The target is a DUF4440 domain-containing protein: MKKIILGLFLAIAGTQWSAAQNSTADQEIIKLSREKWRWMADKNVAVLDSLFDEKSMFVHMGGSWGKQRELETIKSGGIWYKKADIHEVSVKVINNTAILLNRIDLLAVVGGNEVTNPFMVTEIYVKQNGNWKLGVLSFTRLLTPSGR

The starting design is a 94-residue minibinder: SEKEKLAQELLDQIEALIDEFRQNTMNHEIVKRIVEEMLPLLFQLSDKLGLLDEKQQKQLRNWRDFVANKGPDNEQLVMGAMVLESIYDEVYAQ

Backbone model:
């Protein structure tokens, strides 16, 4: 009976440690993603420059490009990511890689016109020297019913 | 009536361009051509038929001026084409 009780406590302790670690890493990435959307909306290219890995890739509906082009786009407002309305978030951490999916409605401004699109956005973060850096931001446009 | 026939012909042409756009979003040359062809058709809905409100007319002018003056990249063209599609949808629902 004492040996069974000890085994149960060890199992509970191990489960709690694993859950706490996953929750902490998940919370870090969720918070970082929310801040990233805010920094993009605010055109805070200084902070985004430190967040984006030098090899980062940005995947859009009409093309893909690297860090420098994305920062120039944000700075100029060539695409202004004015508001991301986030509906669902999930995170998977695999070693030093975090994969975040967020389902958003993105209000953007292009050419002086507002446009709102539903996206599933994939964000891939890599931990380097204790810091999470964004490696990929990929927009998957979600299909919506049309009158056509 | 003659106006109703013109409206239907314009809407049919715009719908065909939207359908082609949806199949070709990664092709800069095709998207650029589609935007360039849609703009005059949408302006005809406005100028000849009075079918666009003030907000929609401003959206058209903004987009025309942007395309003419800024040389948009393909992502900007795709997003602009989506604005044009939304104008079509709003007119069609009338």
């Amino acid at each position: 009976m004492k040996k069974i009780i000890l085994g149960l406590f060890l199992a509970i302790a191990g489960t709690q440690w694993s859950a706490a670690q996953n929750s902490t890493a998940d919370q870090e990435i969720i918070k970082l993603s929310r801040e990233k959307w805010r920094w993009m909306a605010d055109k805070n290219v200084a902070v985004l420059d430190s967040l984006f890995d030098e090899k980062s890739m940005f995947v859009h509906m009409g093309g893909s490009w690297g860090k420098q082009r994305e920062l120039e786009t944000i700075k100029s407002g060539g695409i202004w990511y004015k508001k991301a309305d986030i509906h669902e978030v999930s995170v998977k951490v695999i070693n030093n890689t975090a994969i975040l999916l967020n389902r958003i409605d993105l209000l953007a401004v292009v050419g002086g016109n507002e446009v709102t699109n539903p996206f599933m956005v994939t964000e891939i973060y890599v931990k380097q020297n204790g810091n999470w850096k964004l490696g990929v931001l990929s927009f998957t446009r979600l299909l919506t019913p049309s009158g056509r | 009536s003659e106006k109703e026939k013109l409206a239907q012909e314009l809407l049919d042409q715009i719908e065909a361009l939207i359908d082609e756009f949806r199949q070709n979003t990664m092709n800069h040359e095709i998207v650029k051509r589609i935007v360039e062809e849609m703009l005059p058709l949408l302006f005809q809905l406005s100028d000849k038929l009075g079918l666009l409100d003030e907000k929609q007319q401003k959206q058209l002018r903004n987009w025309r001026d942007f395309v003419a003056n800024k040389g948009p990249d393909n992502e900007q063209l795709v997003m602009g084409a989506m604005v044009l599609e939304s104008i079509y949808d709003e007119v069609y629902a009338q």

The site on the target includes the stretch from His60 to Trp65, a loop carrying Ile79, the strands and turn from Leu106 to Phe119, and Arg69, Arg141 and Arg148. The binder meets it mainly with helix 4, joined by helices 1 and 3 and nearby loops. All structures and binding outcomes here are computed, not measured.

## Trial 1: positions 26 and 75

Is predicted binding lost with M26Y and E75I?

Result: Yes, it declines, and the starting design stays. Glu75, on binder helix 4, hydrogen-bonds to the backbone of target Met61 and Gly62. Isoleucine still lies against target His60 and Trp65 but cannot make those bonds, a plausible cause of the decline. In the binder loop, Tyr26 adds target Met61 to methionine's contacts with Gly62 and Gly63; its own effect cannot be separated.

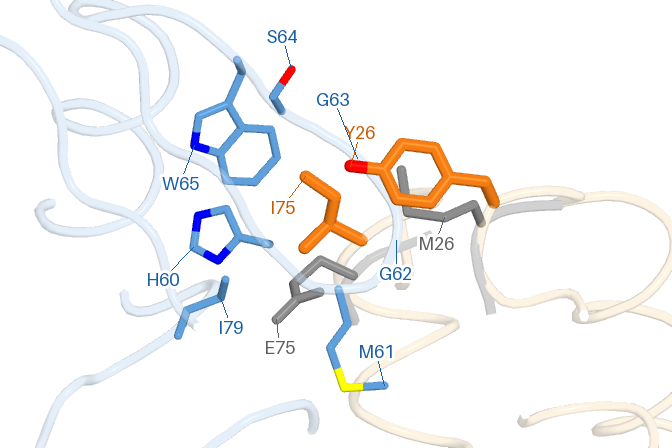
E75I and M26Y, with old side chains in gray, new ones in orange, and target residues including His60, Met61, Gly62 and Trp65 in blue. In every panel, a dashed line is a polar contact in that particular model; the discussion ignores those that don't recur across predictions.

## Trial 2: positions 85 and 88

Would E85W and Y88D be expected to make binding worse or better?

Result: Far worse, so neither is kept. On binder helix 4, Tyr88 rests against target Arg148 and Glu85 grazes it. The variant cannot be placed reliably on the target, so its contacts are unknown. Either the added bulk at 85 or the missing ring at 88 could be responsible.

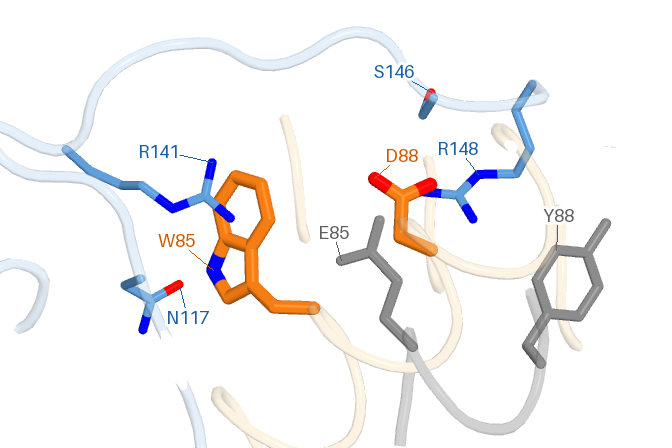
E85W and Y88D laid onto the earlier design's pose, near target Asn117, Arg141 and Arg148.

## Trial 3: positions 22 and 66

Is the R22S and F66A variant predicted to bind less well than the best design so far?

Result: Yes, much less well, and it is dropped. Serine removes a positive charge on binder helix 1 near target Arg148, which in principle eases repulsion. Alanine removes the helix 3 ring that covers target Gly111. That packing seems the likelier loss, but the edits are paired and the variant has no dependable modelled placement.

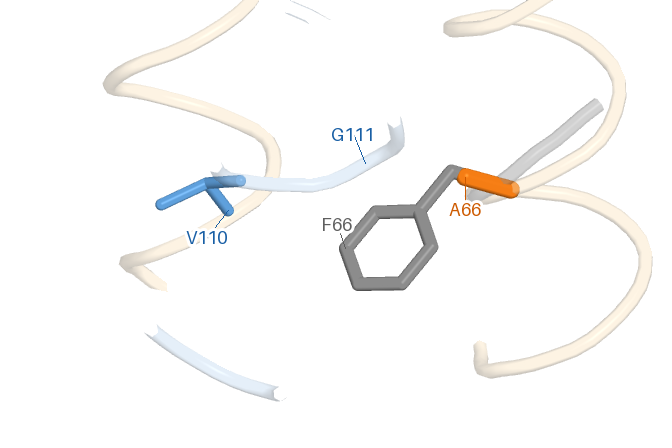
F66A laid onto the earlier design's pose, beside target Val110 and Gly111.

## Trial 4: positions 74 and 75

Would adopting N74R and E75L improve predicted binding?

Result: No, it is a setback, and neither is kept. Binder Asn74 hydrogen-bonds to the backbone of target Gly62, which arginine only brushes. Binder Leu75 retains the packing against target His60, Trp65 and Ile79 but loses glutamate's bonds to the backbone. As in trial 1, hydrophobic contact appears a poor substitute for hydrogen bonding at the start of helix 4.

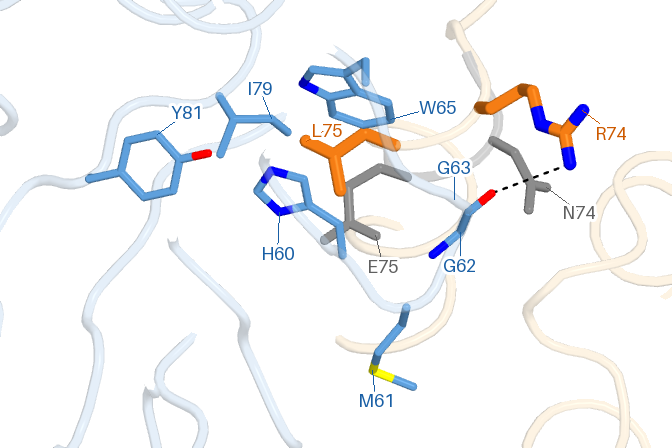
N74R and E75L beside target His60, Met61, Gly62, Trp65 and Ile79.

## Trial 5: positions 26 and 71

What is the verdict on M26Q and G71K?

Result: Favorable: predicted binding improves, and both loop edits are carried forward. Binder Met26 sits against target Gly62 and Gly63, whereas Gln26 only skims that stretch. Neither glycine nor lysine at binder position 71 holds a lasting target contact. A polar amide may suit the exposed target backbone, but the contacts do not explain the gain.

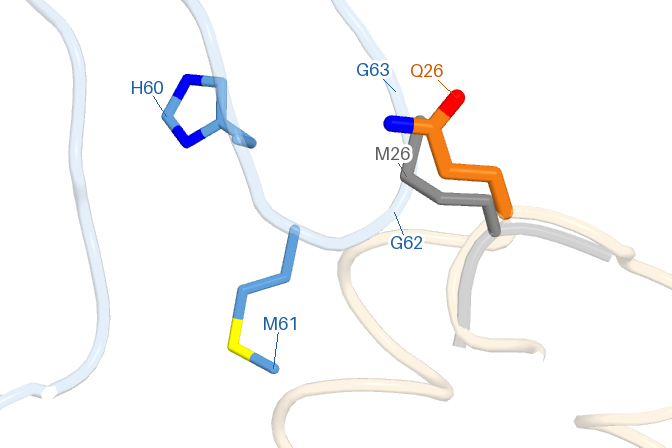
M26Q beside target His60, Met61, Gly62 and Gly63.

## Trial 6: position 62

Is modelled binding worse or better with N62I?

Result: Neither; it is about unchanged, and Asn62 stays. This residue on binder helix 3 hydrogen-bonds to target Asn113. Isoleucine instead presses against target Gly112 and Asn113, while binder Val83 loses contact with Asn113. The new packing may roughly offset those losses.

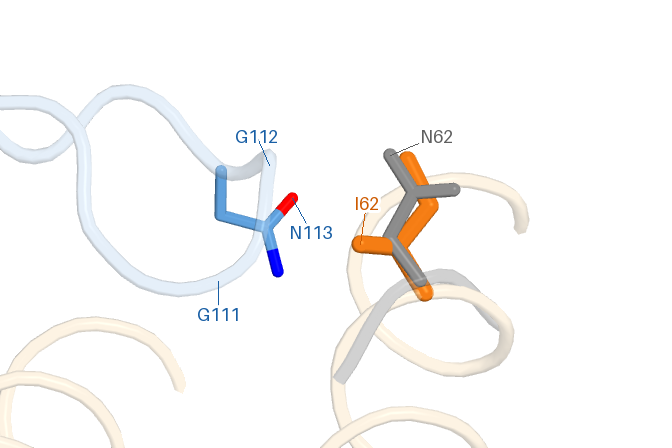
N62I beside target Gly111, Gly112 and Asn113.

## Trial 7: positions 66 and 92

Is predicted binding lost with F66V and Y92H?

Result: Yes, it weakens, and both are discarded. Binder Val66 still meets target Gly111, and His92, late in helix 4, settles against target Gly147, which tyrosine only grazed. Binder Trp63 gains contact with target Val110 and Asn113, but binder Gln59 and Val83 both lose Asn113, including Gln59's backbone hydrogen bond. The smaller side chain at 66 may shift how helix 3 meets this turn.

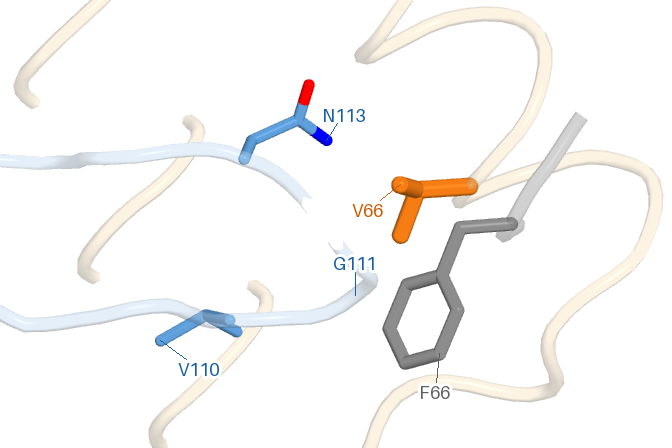
F66V beside target Val110, Gly111 and Asn113.

## Trial 8: positions 66 and 73

Would F66M and D73T be expected to make binding worse or better?

Result: Worse, so the best design so far stands. Binder Met66 reaches target Val110 as well as Gly111, but threonine in the binder loop gives up Asp73's salt bridge to target Arg69. Despite new packing elsewhere, binder Gln59 and Val83 again lose target Asn113. The missing charge pair, the disturbed contacts at the turn, or both could account for this.

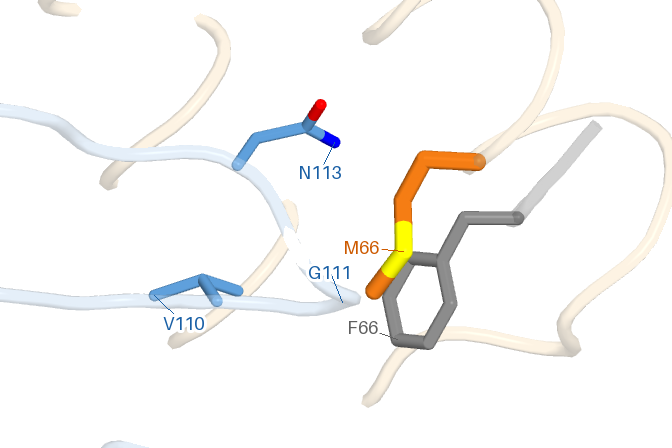
F66M beside target Val110, Gly111 and Asn113.

## Trial 9: position 62

Is the N62L variant predicted to bind less well than the best design so far?

Result: No, about as well, though it is not kept. Leucine trades the hydrogen bond to target Asn113 for packing against it, and binder Phe66 picks up target Val110. Together with trial 6, this suggests that nonpolar contact can replace this particular bond.

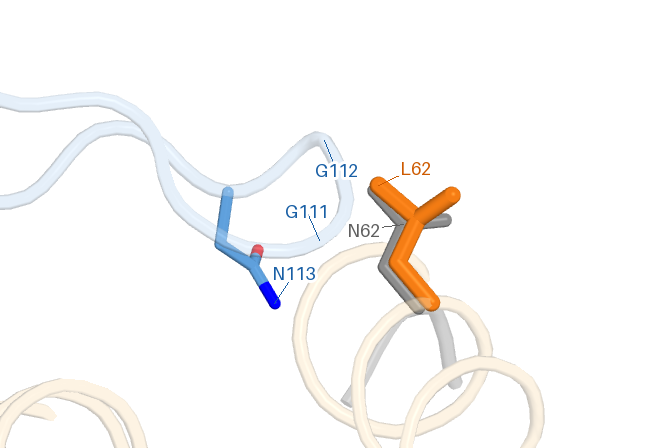
N62L beside target Gly111, Gly112 and Asn113.

## Trial 10: position 92

Would adopting Y92R improve predicted binding?

Result: No, it is a lateral change, and Tyr92 stays. This binder residue only brushes target Gly147 and Arg148, and arginine forms no persistent contact. The far end of helix 4 seems to contribute little.

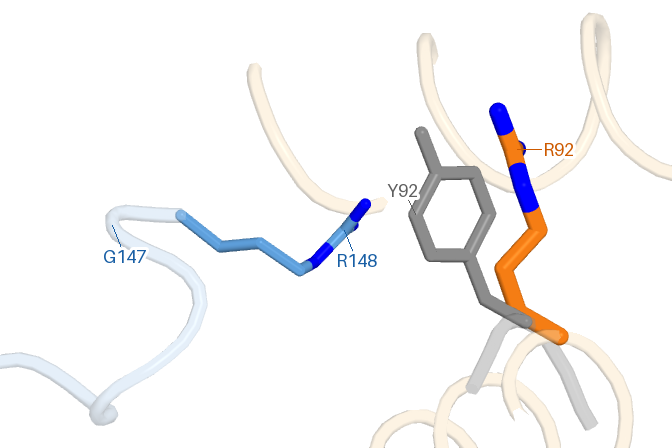
Y92R near target Gly147 and Arg148.

## Trial 11: position 83

What is the verdict on V83M?

Result: Favorable, with stronger predicted binding, and the edit is carried forward. From binder helix 4, valine and methionine both contact target Asn113 and Val115. The longer, flexible methionine may fit that strand surface more closely. As the only edit, it earns the credit, even though binder Glu85 loses a salt bridge to target Arg141.

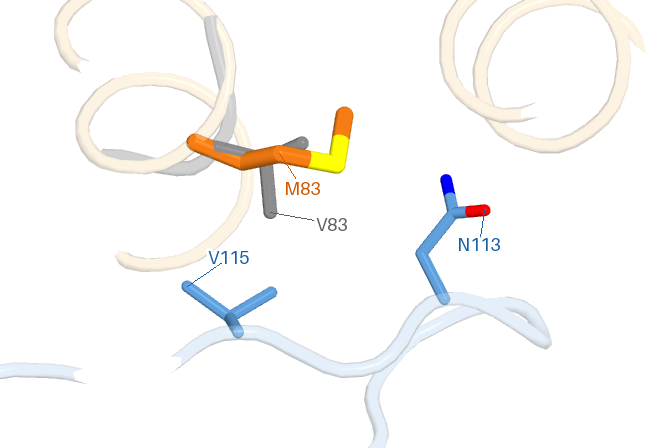
V83M beside target Asn113 and Val115.

## Trial 12: positions 62 and 85

Is modelled binding worse or better with N62E and E85Q?

Result: Far worse, and both are dropped. Binder Glu62 loses asparagine's hydrogen bond to target Asn113 and hardly meets the turn, and binder Gln59's backbone bond to Asn113 also disappears. Binder Gln85 leans on target Arg148, where glutamate grazed Arg141. Unlike isoleucine or leucine, glutamate at 62 offers little packing in exchange, which may explain the drop, although removing the charge at 85 could contribute.

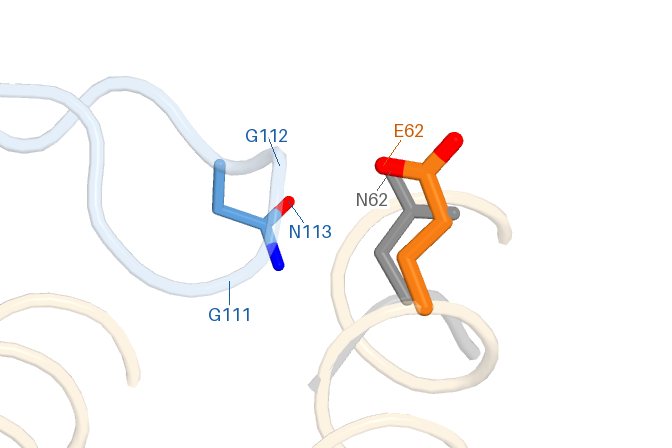
N62E beside target Gly111, Gly112 and Asn113.

## Trial 13: position 25

Is predicted binding lost with T25M?

Result: No, it is roughly preserved, but Thr25 stays. This binder loop residue touches target Met61 and hydrogen-bonds to its backbone, while methionine makes only glancing contact. Meanwhile, target Arg148 gains a hydrogen bond from binder Arg22 and a salt bridge with binder Glu85, but loses binder Tyr88. These changes may cancel out.

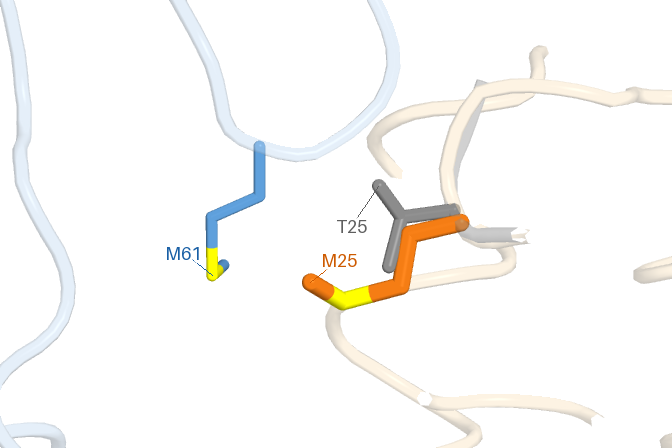
T25M beside target Met61.

## Trial 14: positions 63 and 79

Would W63M and M79W be expected to make binding worse or better?

Result: Better, and both are carried forward. On binder helix 4, Met79 contacts target Ile79 and Val110. Tryptophan instead spreads across target Met61, Leu106, Ala108, Val110, Val115, Asn117 and Phe119, a largely hydrophobic patch suited to a broad ring. Binder Gln26 and Asn62 also gain hydrogen bonds to the target backbone. Position 63, on binder helix 3, has only slight target contact before and after. The new ring is the more visible explanation, but either edit may contribute.

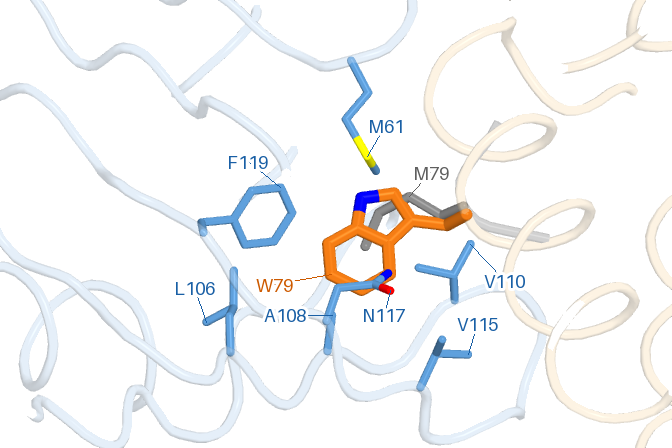
M79W among target Met61, Leu106, Ala108, Val110, Val115, Asn117 and Phe119.

## Trial 15: positions 79 and 88

Is the W79Y and Y88V variant predicted to bind less well than the best design so far?

Result: No, about as well, and it is not adopted. Binder Tyr79 covers target Met61, Ile79, Ala108 and Val110, while Val88 gives up an already faint contact with target Arg148. A smaller aromatic ring at 79 appears sufficient, at least in this pairing.

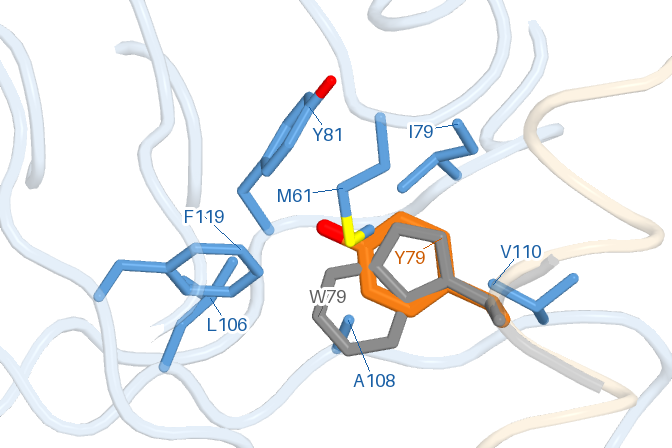
W79Y among target residues including Met61, Ile79, Ala108 and Val110.

## Trial 16: positions 75 and 88

Would adopting E75K and Y88T improve predicted binding?

Result: No, it is a setback, and neither is kept. Binder Lys75 finds a salt bridge with target Glu70 and a hydrogen bond to target Thr73. However, it sits near the target's positive Arg69 and loses the bonds to the backbone of Met61 and Gly62. Binder Gln26, Trp79 and Met82 also lose contacts with target Met61. Binder Thr88 is disengaged, as valine was in trial 15, so position 75 is the likelier cause.

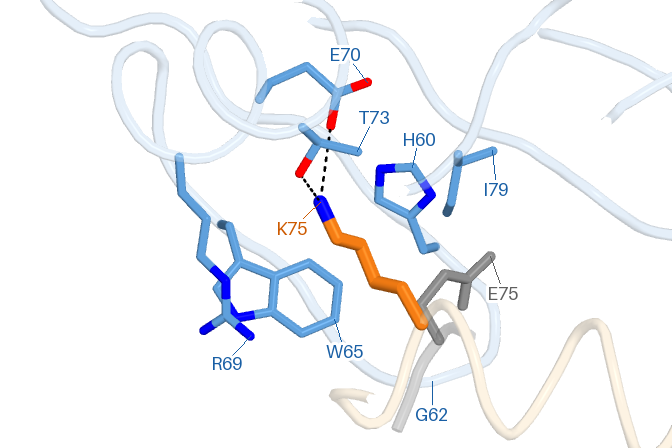
E75K among target His60, Gly62, Trp65, Arg69, Glu70, Thr73 and Ile79.

## Trial 17: position 63

What is the verdict on M63N?

Result: Unfavorable, with weaker predicted binding, so Met63 stays. Both side chains merely graze target Asn113, so the direct contacts do not explain it. Elsewhere, binder Gln26 loses its bond to the backbone of target Met61, and binder Glu85 gains a salt bridge to target Arg141. Asparagine favors helices less than methionine does and may unsettle helix 3.

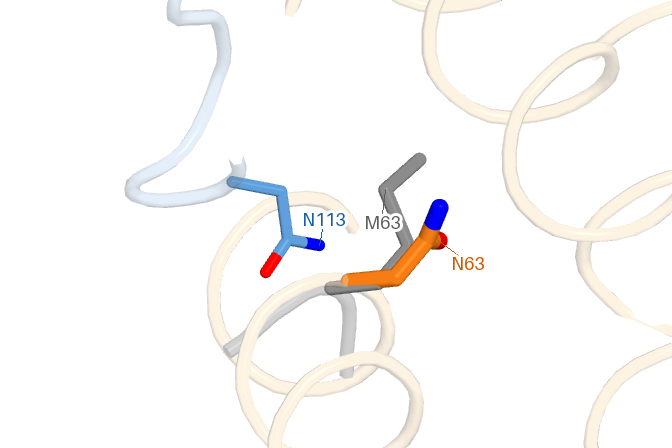
M63N near target Asn113.

## The final design

The best design overall carries M26Q, W63M, G71K, M79W and V83M, and is predicted to bind far better than the start: SEKEKLAQELLDQIEALIDEFRQNTQNHEIVKRIVEEMLPLLFQLSDKLGLLDEKQQKQLRNMRDFVANKKPDNEQLVWGAMMLESIYDEVYAQ

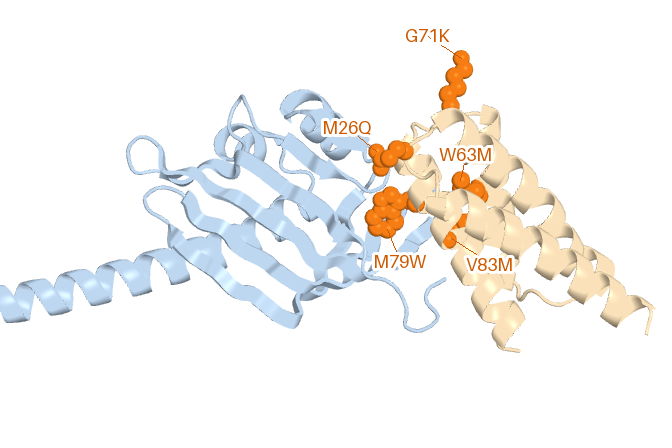
The whole final complex, with the target in pale blue, the binder in pale orange, and side chains that differ from the start as orange spheres.

The predictions favor a binder whose helix 4 combines hydrophobic packing with polar anchoring. For packing, they favor an aromatic ring at 79, tryptophan or perhaps tyrosine, over the target patch around Met61, Ala108 and Val110, and methionine over valine at 83. Binder Val78 and Met82, never varied here, also rest on target Met61. For anchoring, they favor keeping binder Asn74 and Glu75 bonded to the target backbone around Gly62, with Gln26 nearby, and binder Asp73 paired with target Arg69.

On binder helix 3, the predictions favor Phe66 over target Val110 and Gly111, methionine over asparagine at 63, and an intact backbone bond between binder Gln59 and target Asn113. Binder position 62 accepts asparagine, isoleucine or leucine, and the single edits at 25 and 92 make little difference.

The changes to avoid, inferred from paired edits, are hydrophobic or positive side chains at binder position 75, loss of the ring at 66 or the charge at 73, and arginine at 74. Predicted binding suffers most with E85W plus Y88D, R22S plus F66A, and N62E plus E85Q.